User: The target is a Fibrobacter succinogenes major paralogous domain-containing protein from Fibrobacter.

Target sequence: MSLALATLSFAIPQTGTFRDARDGHTYRTVVVGSRVWMAENIAYKVEGSACYDNKPVNCAKYGRLYTFETAKKACPSGWHLPENDEWKRFRSVIEDSDGKEAAWVSLKSRDKWDGSDRYGFDVVPAGKATDAFMDLGKSAHFWSATSEDGDAYGWHLAPPGDFSMEFDVSSNMYSVRCLKNY

Starting minibinder sequence: SEEEVRYQQLRALSREILRPLDDGIATKETARAYIAELEEQLAVFEAQFATTKRGKFGMKLARKLRRKLEPVLQ

Computed backbone of the complex, before any changes:
Amino acid sequence: MSLALATLSFAIPQTGTFRDARDGHTYRTVVVGSRVWMAENIAYKVEGSACYDNKPVNCAKYGRLYTFETAKKACPSGWHLPENDEWKRFRSVIEDSDGKEAAWVSLKSRDKWDGSDRYGFDVVPAGKATDAFMDLGKSAHFWSATSEDGDAYGWHLAPPGDFSMEFDVSSNMYSVRCLKNY
Amino acid sequence: SEEEVRYQQLRALSREILRPLDDGIATKETARAYIAELEEQLAVFEAQFATTKRGKFGMKLARKLRRKLEPVLQ
């Protein structure tokens, strides 16, 4: 087939699905930078994890929030919580293609955050929890597997900022996205 | 509150500092400026917010960032 099919393959994300045998939940997946990522926040129930405001509807829409310790148990077999280097490579793919200033629009969910969702990663504004739930509709926060001194790194997206690494208390609660093992 | 505002400023500073360090482009000039700001914030947390959970983590964060910047000056 012609040039048109090659052009479409550059513009359209490569997608798939994965069924978590532990709870029967099927996650959308997407290829970004030759790696397979979950295109949804994990919703696997681990004791100590929570839905935003403790409302099940928020888990259905945004996935679950996890402490760092519960986040380490969230990804199904064959997948893992990404480390900082894996998140940095992910960010480089986006920024090399779109520039730093466009990356936050390119990552944001079309349906849930008025973004372009150019890569199919579908970042939703799930907020976080500290001593309270906060920032639903305003920001996304993902755990990294990388930790130091008993606390951990996360990855933060809030308009108009870039997708940036931060360090946080391991008892705070963020979303989890899983990366397929090699 | 002043504690929350300063904590959020420190979190924002953390994001601003960590990327140039990871990219290997931090300069002695910017490292000195960031260390000065971190020492000011640390002094406030030590003096005013040393006993709260947020204040204790703020001090830990400020000290960690300072340690990460110090090699740039050497």

Model: All structures and binding outcomes discussed here are computational predictions, and none has been measured.

User: The first round makes the substitution F57K in the binder. Is binding to the target diminished?

Model: Yes, predicted binding is greatly diminished. F57, on the binder's third helix, rests against the target's D151, F167, D168 and V169, whereas lysine keeps only the V169 contact. The binder's K64 also trades a salt bridge with target E148 for one with D151. A positive charge might seem suited to the nearby aspartates, but K57 pairs with neither, suggesting that this site needs the broad surface of a ring. The starting design remains the parent sequence, on which the next round builds.

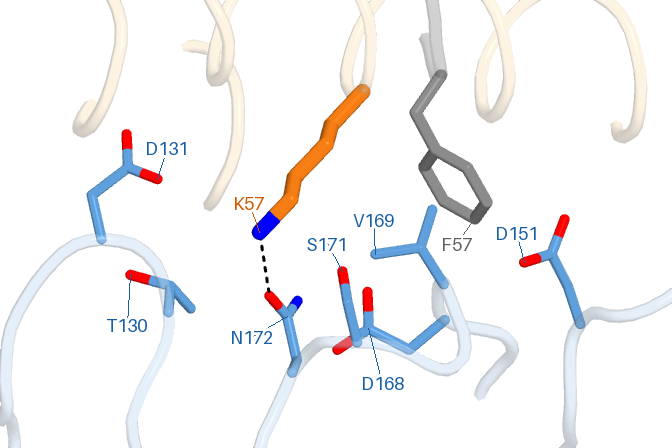
F57K is shown with the old side chain in gray, the new one in orange and target residues, including D151, D168 and V169, in blue. Dashes in these pictures mark polar contacts in a single prediction; the text counts only contacts that most of the models share.

User: Is the R11K+R19W+K53L variant a weaker or stronger partner for the target?

Model: Much weaker, the predictions indicate. On the binder's first helix, R19 forms salt bridges with the target's E95 and D162, despite lying near its positive R91 and K100. Tryptophan still leans on R91 but cannot make those bridges. Binder K11 preserves the charge pairing with target E166 and D168 while losing arginine's packing against E166, and binder position 53 has no lasting contact either way. The lost bridges are a plausible cause, though no substitution is isolated here. The parent sequence stays.

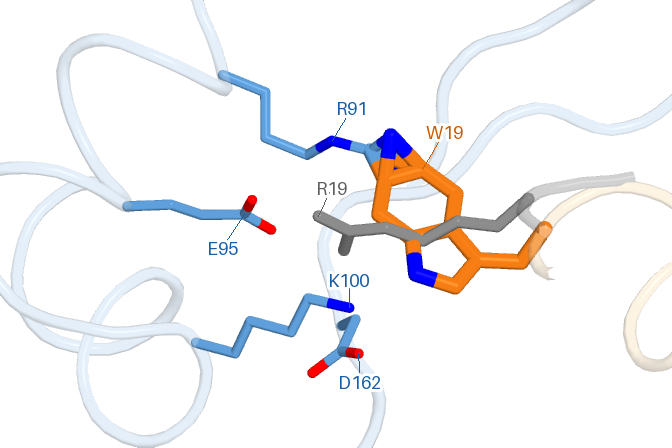
R19W is shown beside target residues R91, E95, K100 and D162.

User: How would you describe the impact of R19K+K60N+K64N on binding?

Model: Strongly negative, by prediction. In the parent sequence, K60 pairs with the target's D151 and hydrogen-bonds to its D149 backbone, while K64 pairs with target E148 and D149. Short, neutral asparagines would give up that attraction, and lysine at binder position 19 may not reproduce arginine's geometry. The variant cannot be placed reliably on the target, so this is inferred from the old contacts alone. None of these substitutions is kept.

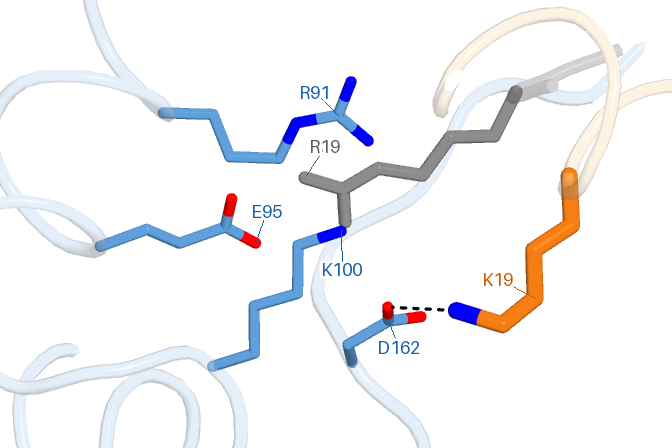
R19K is shown with target residues R91, E95, K100 and D162.

User: Is binding diminished in the L18R+F57Y+K64R variant?

Model: Yes, it is expected to fall sharply. L18, on the first helix, sits against the target's M165, which arginine only grazes. Binder Y57 adds hydrogen bonds to the target backbone from F167 to V169 but loses contact with D151, and binder R64 retains lysine's salt bridges. Elsewhere, binder D22 stops packing against target K88, and binder K68 loses its hydrogen bond to target Y153. Putting a charge at a hydrophobic contact may be the main cost, but the effects cannot be separated. The parent sequence is unchanged.

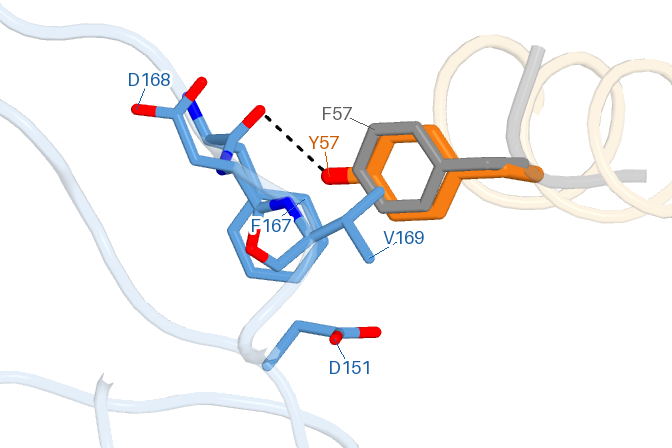
F57Y is shown with target residues D151, F167, D168 and V169.

User: Does R6D+Q9E+A47R make a weaker or stronger partner?

Model: Weaker, as modelled. Binder positions 6 and 9 lie on the first helix and 47 on the second, and none steadily touches the target before or after. Other contacts shift: binder L18 gains packing against target E166 and F167, while binder F57 loses F167 and binder K64 loses its salt bridge to target E148. The contacts do not explain how these substitutions cause that, and the variant is set aside.

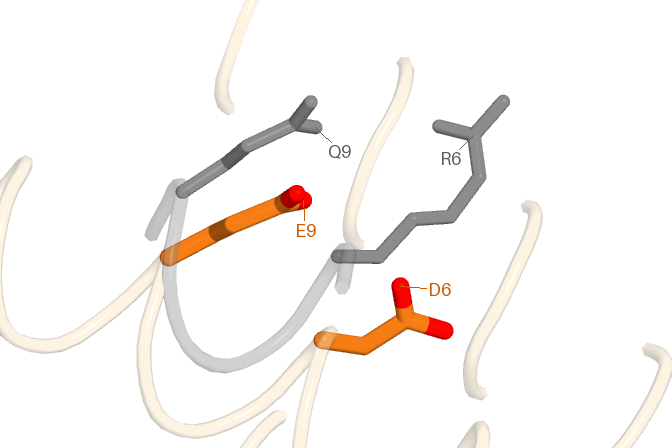
R6D and Q9E are shown on the binder, with no target residue near enough to draw.

User: What is the impact of L61Q on binding?

Model: Very negative, according to the prediction. L61, on the third helix, lies against the target's F167, and glutamine still reaches that ring. Nearby, however, binder F57 loses target D151, and binder K64 exchanges its bridges to target E148 and D149 for one to D151. Since this substitution comes alone, the loss traces to position 61, probably because a polar amide is a poor replacement for leucine against an aromatic ring. L61 stays.

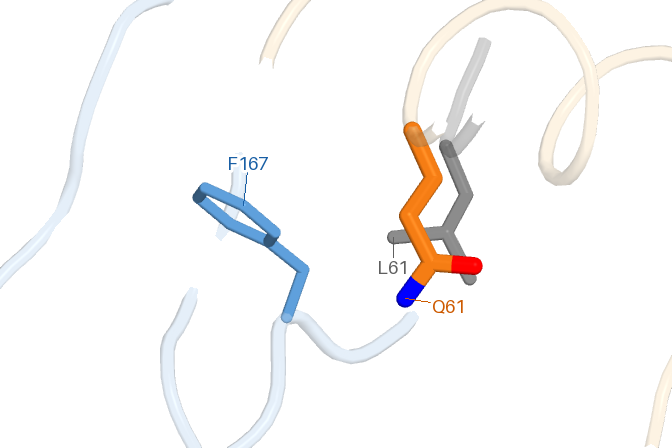
L61Q is shown next to target residue F167.

User: Is binding to the target diminished with Y7F+K64R+R66I?

Model: Yes, computed binding is diminished. Y7, on the first helix, just brushes the target's V169, and phenylalanine there makes no stable contact. Binder position 66 stays out of the interface. Binder R64 still pairs with target E148 and D149, but the hydrogen bond from binder K68 to target Y153 disappears. These modest changes point to no clear cause, and the parent sequence is retained.

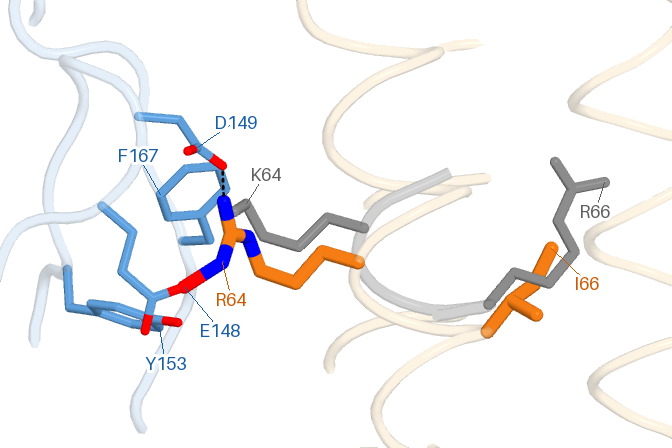
K64R and R66I are shown with target residues E148, D149, Y153 and F167.

User: Is R15M+F57L+K64E a weaker or stronger partner?

Model: Far weaker, it appears from the prediction, which yields no dependable bound arrangement. Judging from the old contacts, methionine cannot keep the salt bridge between R15, on the first helix, and the target's E166. Leucine offers less surface than the binder's F57 ring, and glutamate at binder position 64 would face the target's negative E148 and D149. Any of these could contribute, and none is carried forward.

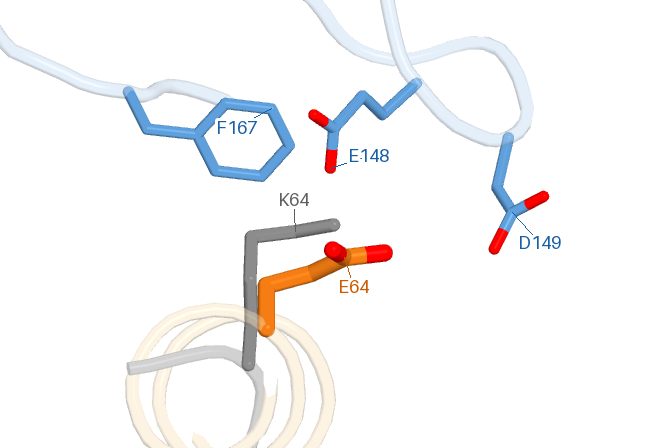
K64E is shown with target residues E148, D149 and F167.

User: How does Y7R+R11K+K64F affect binding?

Model: Negatively, by the computed estimate. Binder R7 has no persistent contact. Binder K11 keeps the bridges to target E166 and D168, but loses packing on E166 and sits near the target's positive K128. Binder F64 gives up lysine's salt bridges and lies against target E148, Y153 and F167, while binder R67 picks up E148. With gains and losses mixed, the blame cannot be assigned to one substitution. The parent sequence stands.

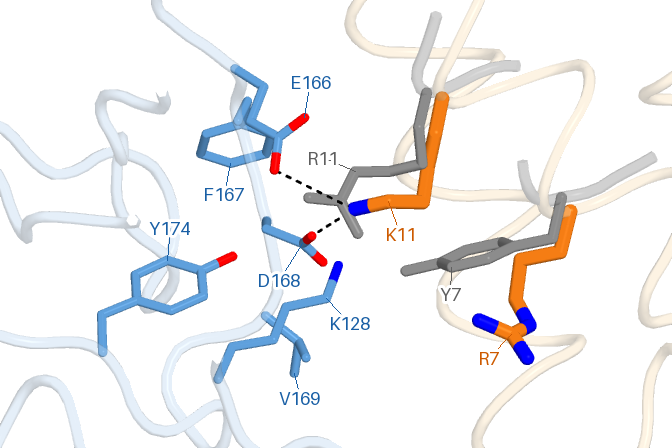
R11K and Y7R are shown with target residues including K128, E166, D168 and V169.

User: Is binding diminished in the R11Y variant?

Model: Yes, modelled binding drops steeply. Tyrosine touches and hydrogen-bonds to the target's E166, but arginine's salt bridges to E166 and D168 are gone. Binder R15 also loses its bridge to E166, and binder L18 comes away from target M165. New hydrogen bonds from binder Y7 to target D168 and from R15 to target H156 do not compensate. This acidic stretch of strand seems to need a positive partner, so R11 stays.

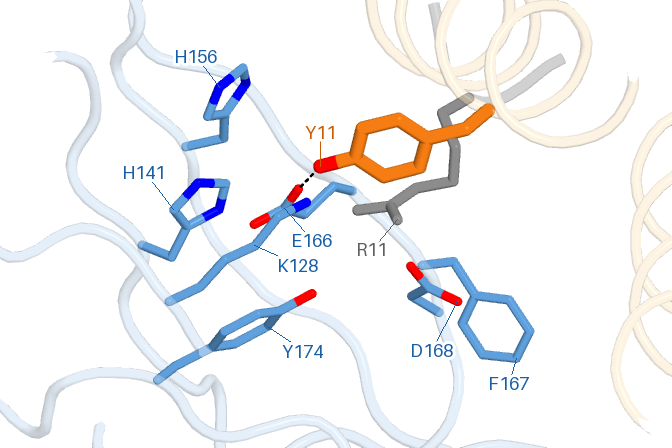
R11Y is shown with target residues including H156, E166, F167 and D168.

User: Is the Q41R+V44A+K64F variant a weaker or stronger partner?

Model: Stronger, the predictions suggest. F64 again trades lysine's salt bridges for packing across the target's E148, Y153 and F167. Binder R67 gains a bridge to E148, while binder K68 loses its hydrogen bond to Y153. The ring plausibly suits these aromatic target residues while its neighbors satisfy the acids. Positions 41 and 44, on the second helix, make no regular target contact, so K64F is the likeliest contributor, though it is not isolated. If so, the earlier loss with Y7R+R11K+K64F may stem from the other substitutions there. Q41R+V44A+K64F becomes the parent sequence.

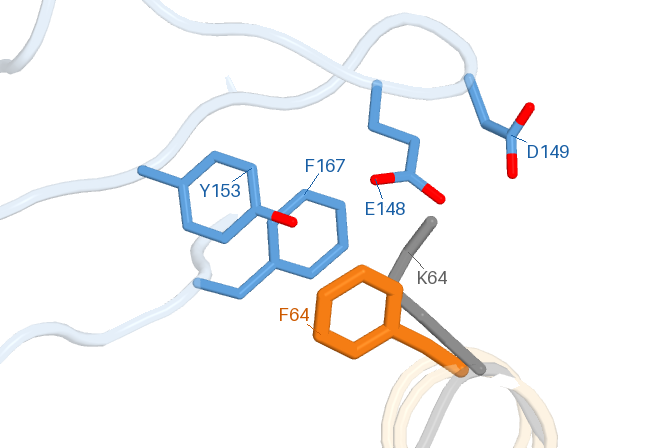
K64F is shown with target residues E148, D149, Y153 and F167.

User: How would you describe the impact of D22S?

Model: Positive, most likely, going by the prediction. In the current parent sequence, D22 on the first helix touches the target's K88 and M165 and forms salt bridges with its K88 and R91. Serine keeps the packing and hydrogen-bonds to K88 through its own backbone, while the adjacent binder D23 takes over the pairing with R91. A small neutral residue may fit more comfortably when its neighbor can supply the charge. D22S joins the parent sequence.

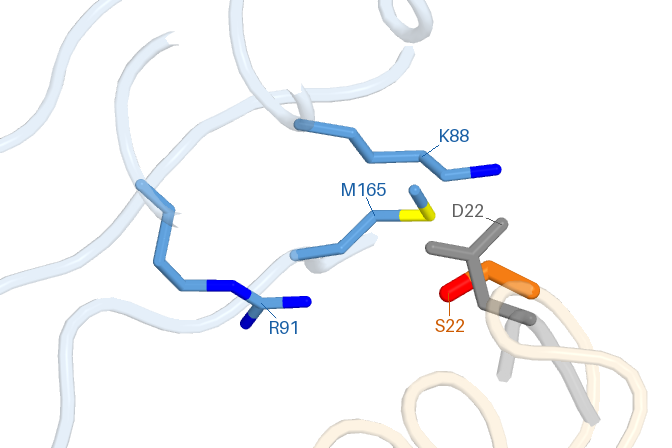
D22S is shown with target residues K88, R91 and M165.

User: Is binding diminished with R19Q+R67N+K68M?

Model: Yes, a large decline is predicted. Binder Q19 hydrogen-bonds to target R91 but lacks the bridges to E95 and D162. On the third helix, N67 loses hold of the target's E148 and D149, and M68 replaces a bridge to E148 with a faint touch on target Y153. Removing charge pairs from both helices probably explains the result, although each one's share is unknown. These substitutions are dropped.

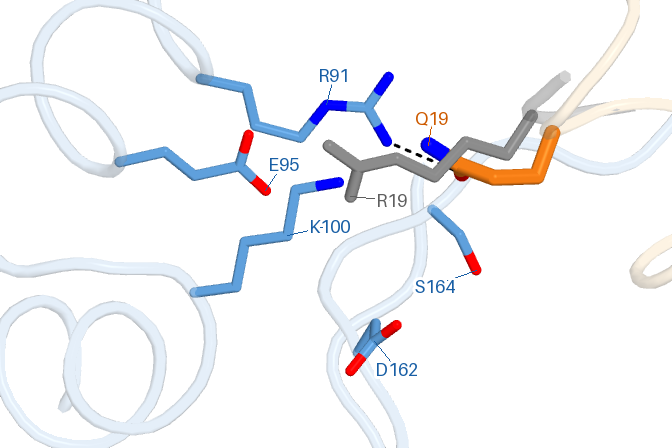
R19Q is shown with target residues R91, E95, K100, D162 and S164.

User: Does S14L+L18E+S22E give a weaker or stronger partner?

Model: Much weaker, as computed. Along the first helix, L14 loses serine's light touch on the target's F167, and E18 only skims target Y153 and M165, where leucine packs against M165 and E166. Binder E22 keeps its packing and pairs with target R91. As with L18R, a charge at position 18 accompanies poorer packing and a large loss, which suggests a hydrophobic requirement, though neither substitution comes alone. The parent sequence is kept.

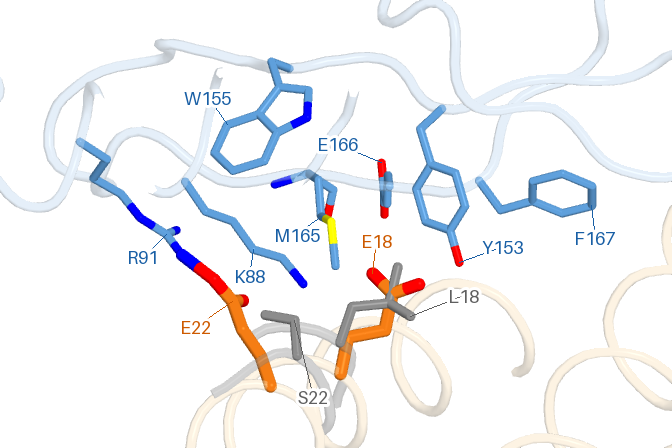
S22E and L18E are shown with target residues including K88, R91, Y153 and M165.

User: What impact does S22T have on binding?

Model: A negligible one is expected. Threonine sits against the target's K88 and M165 as serine does, without the backbone hydrogen bond to K88. That bond therefore seems dispensable, and either small hydroxyl side chain appears to fit. The parent sequence keeps S22.

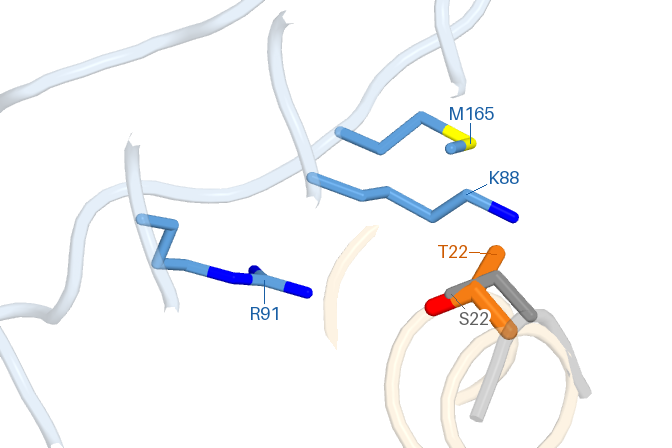
S22T is shown with target residues K88, R91 and M165.

User: Which design is best overall?

Model: The one carrying D22S+Q41R+V44A+K64F, which has a confidently modelled interface and is predicted to bind far better than the start.

Final sequence: SEEEVRYQQLRALSREILRPLSDGIATKETARAYIAELEERLAAFEAQFATTKRGKFGMKLARFLRRKLEPVLQ

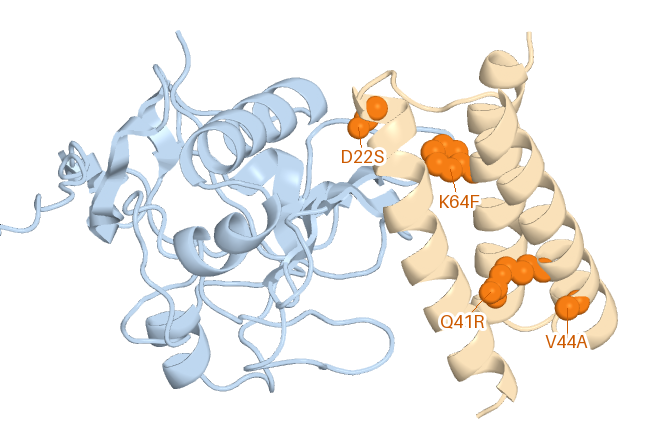
The final complex is shown with the target in pale blue, the binder in pale orange and the side chains changed by D22S+Q41R+V44A+K64F as orange spheres.

User: What does this target want from a binder?

Model: The predictions favor nonpolar packing along the target's M165 to V169 stretch, supplied by the binder's first and third helices. That means leucine at binder positions 18 and 61 and phenylalanine at 57, and probably also at 64, where it reaches target Y153.

Around that center, they favor positive binder side chains facing target acids: R11 and R15 at E166 and D168, R19 at E95 and D162, and K60, R67 and K68 at the patch formed by E148, D149 and D151. Binder position 22 does best with serine or threonine, with D23 available to pair with target R91.

The clearest things to avoid, each seen in a single substitution, are lysine at 57, glutamine at 61 and tyrosine at 11. Combined substitutions also argue against charging position 18 or stripping the surrounding positive residues, and they show that even changes away from the interface can lower predicted binding.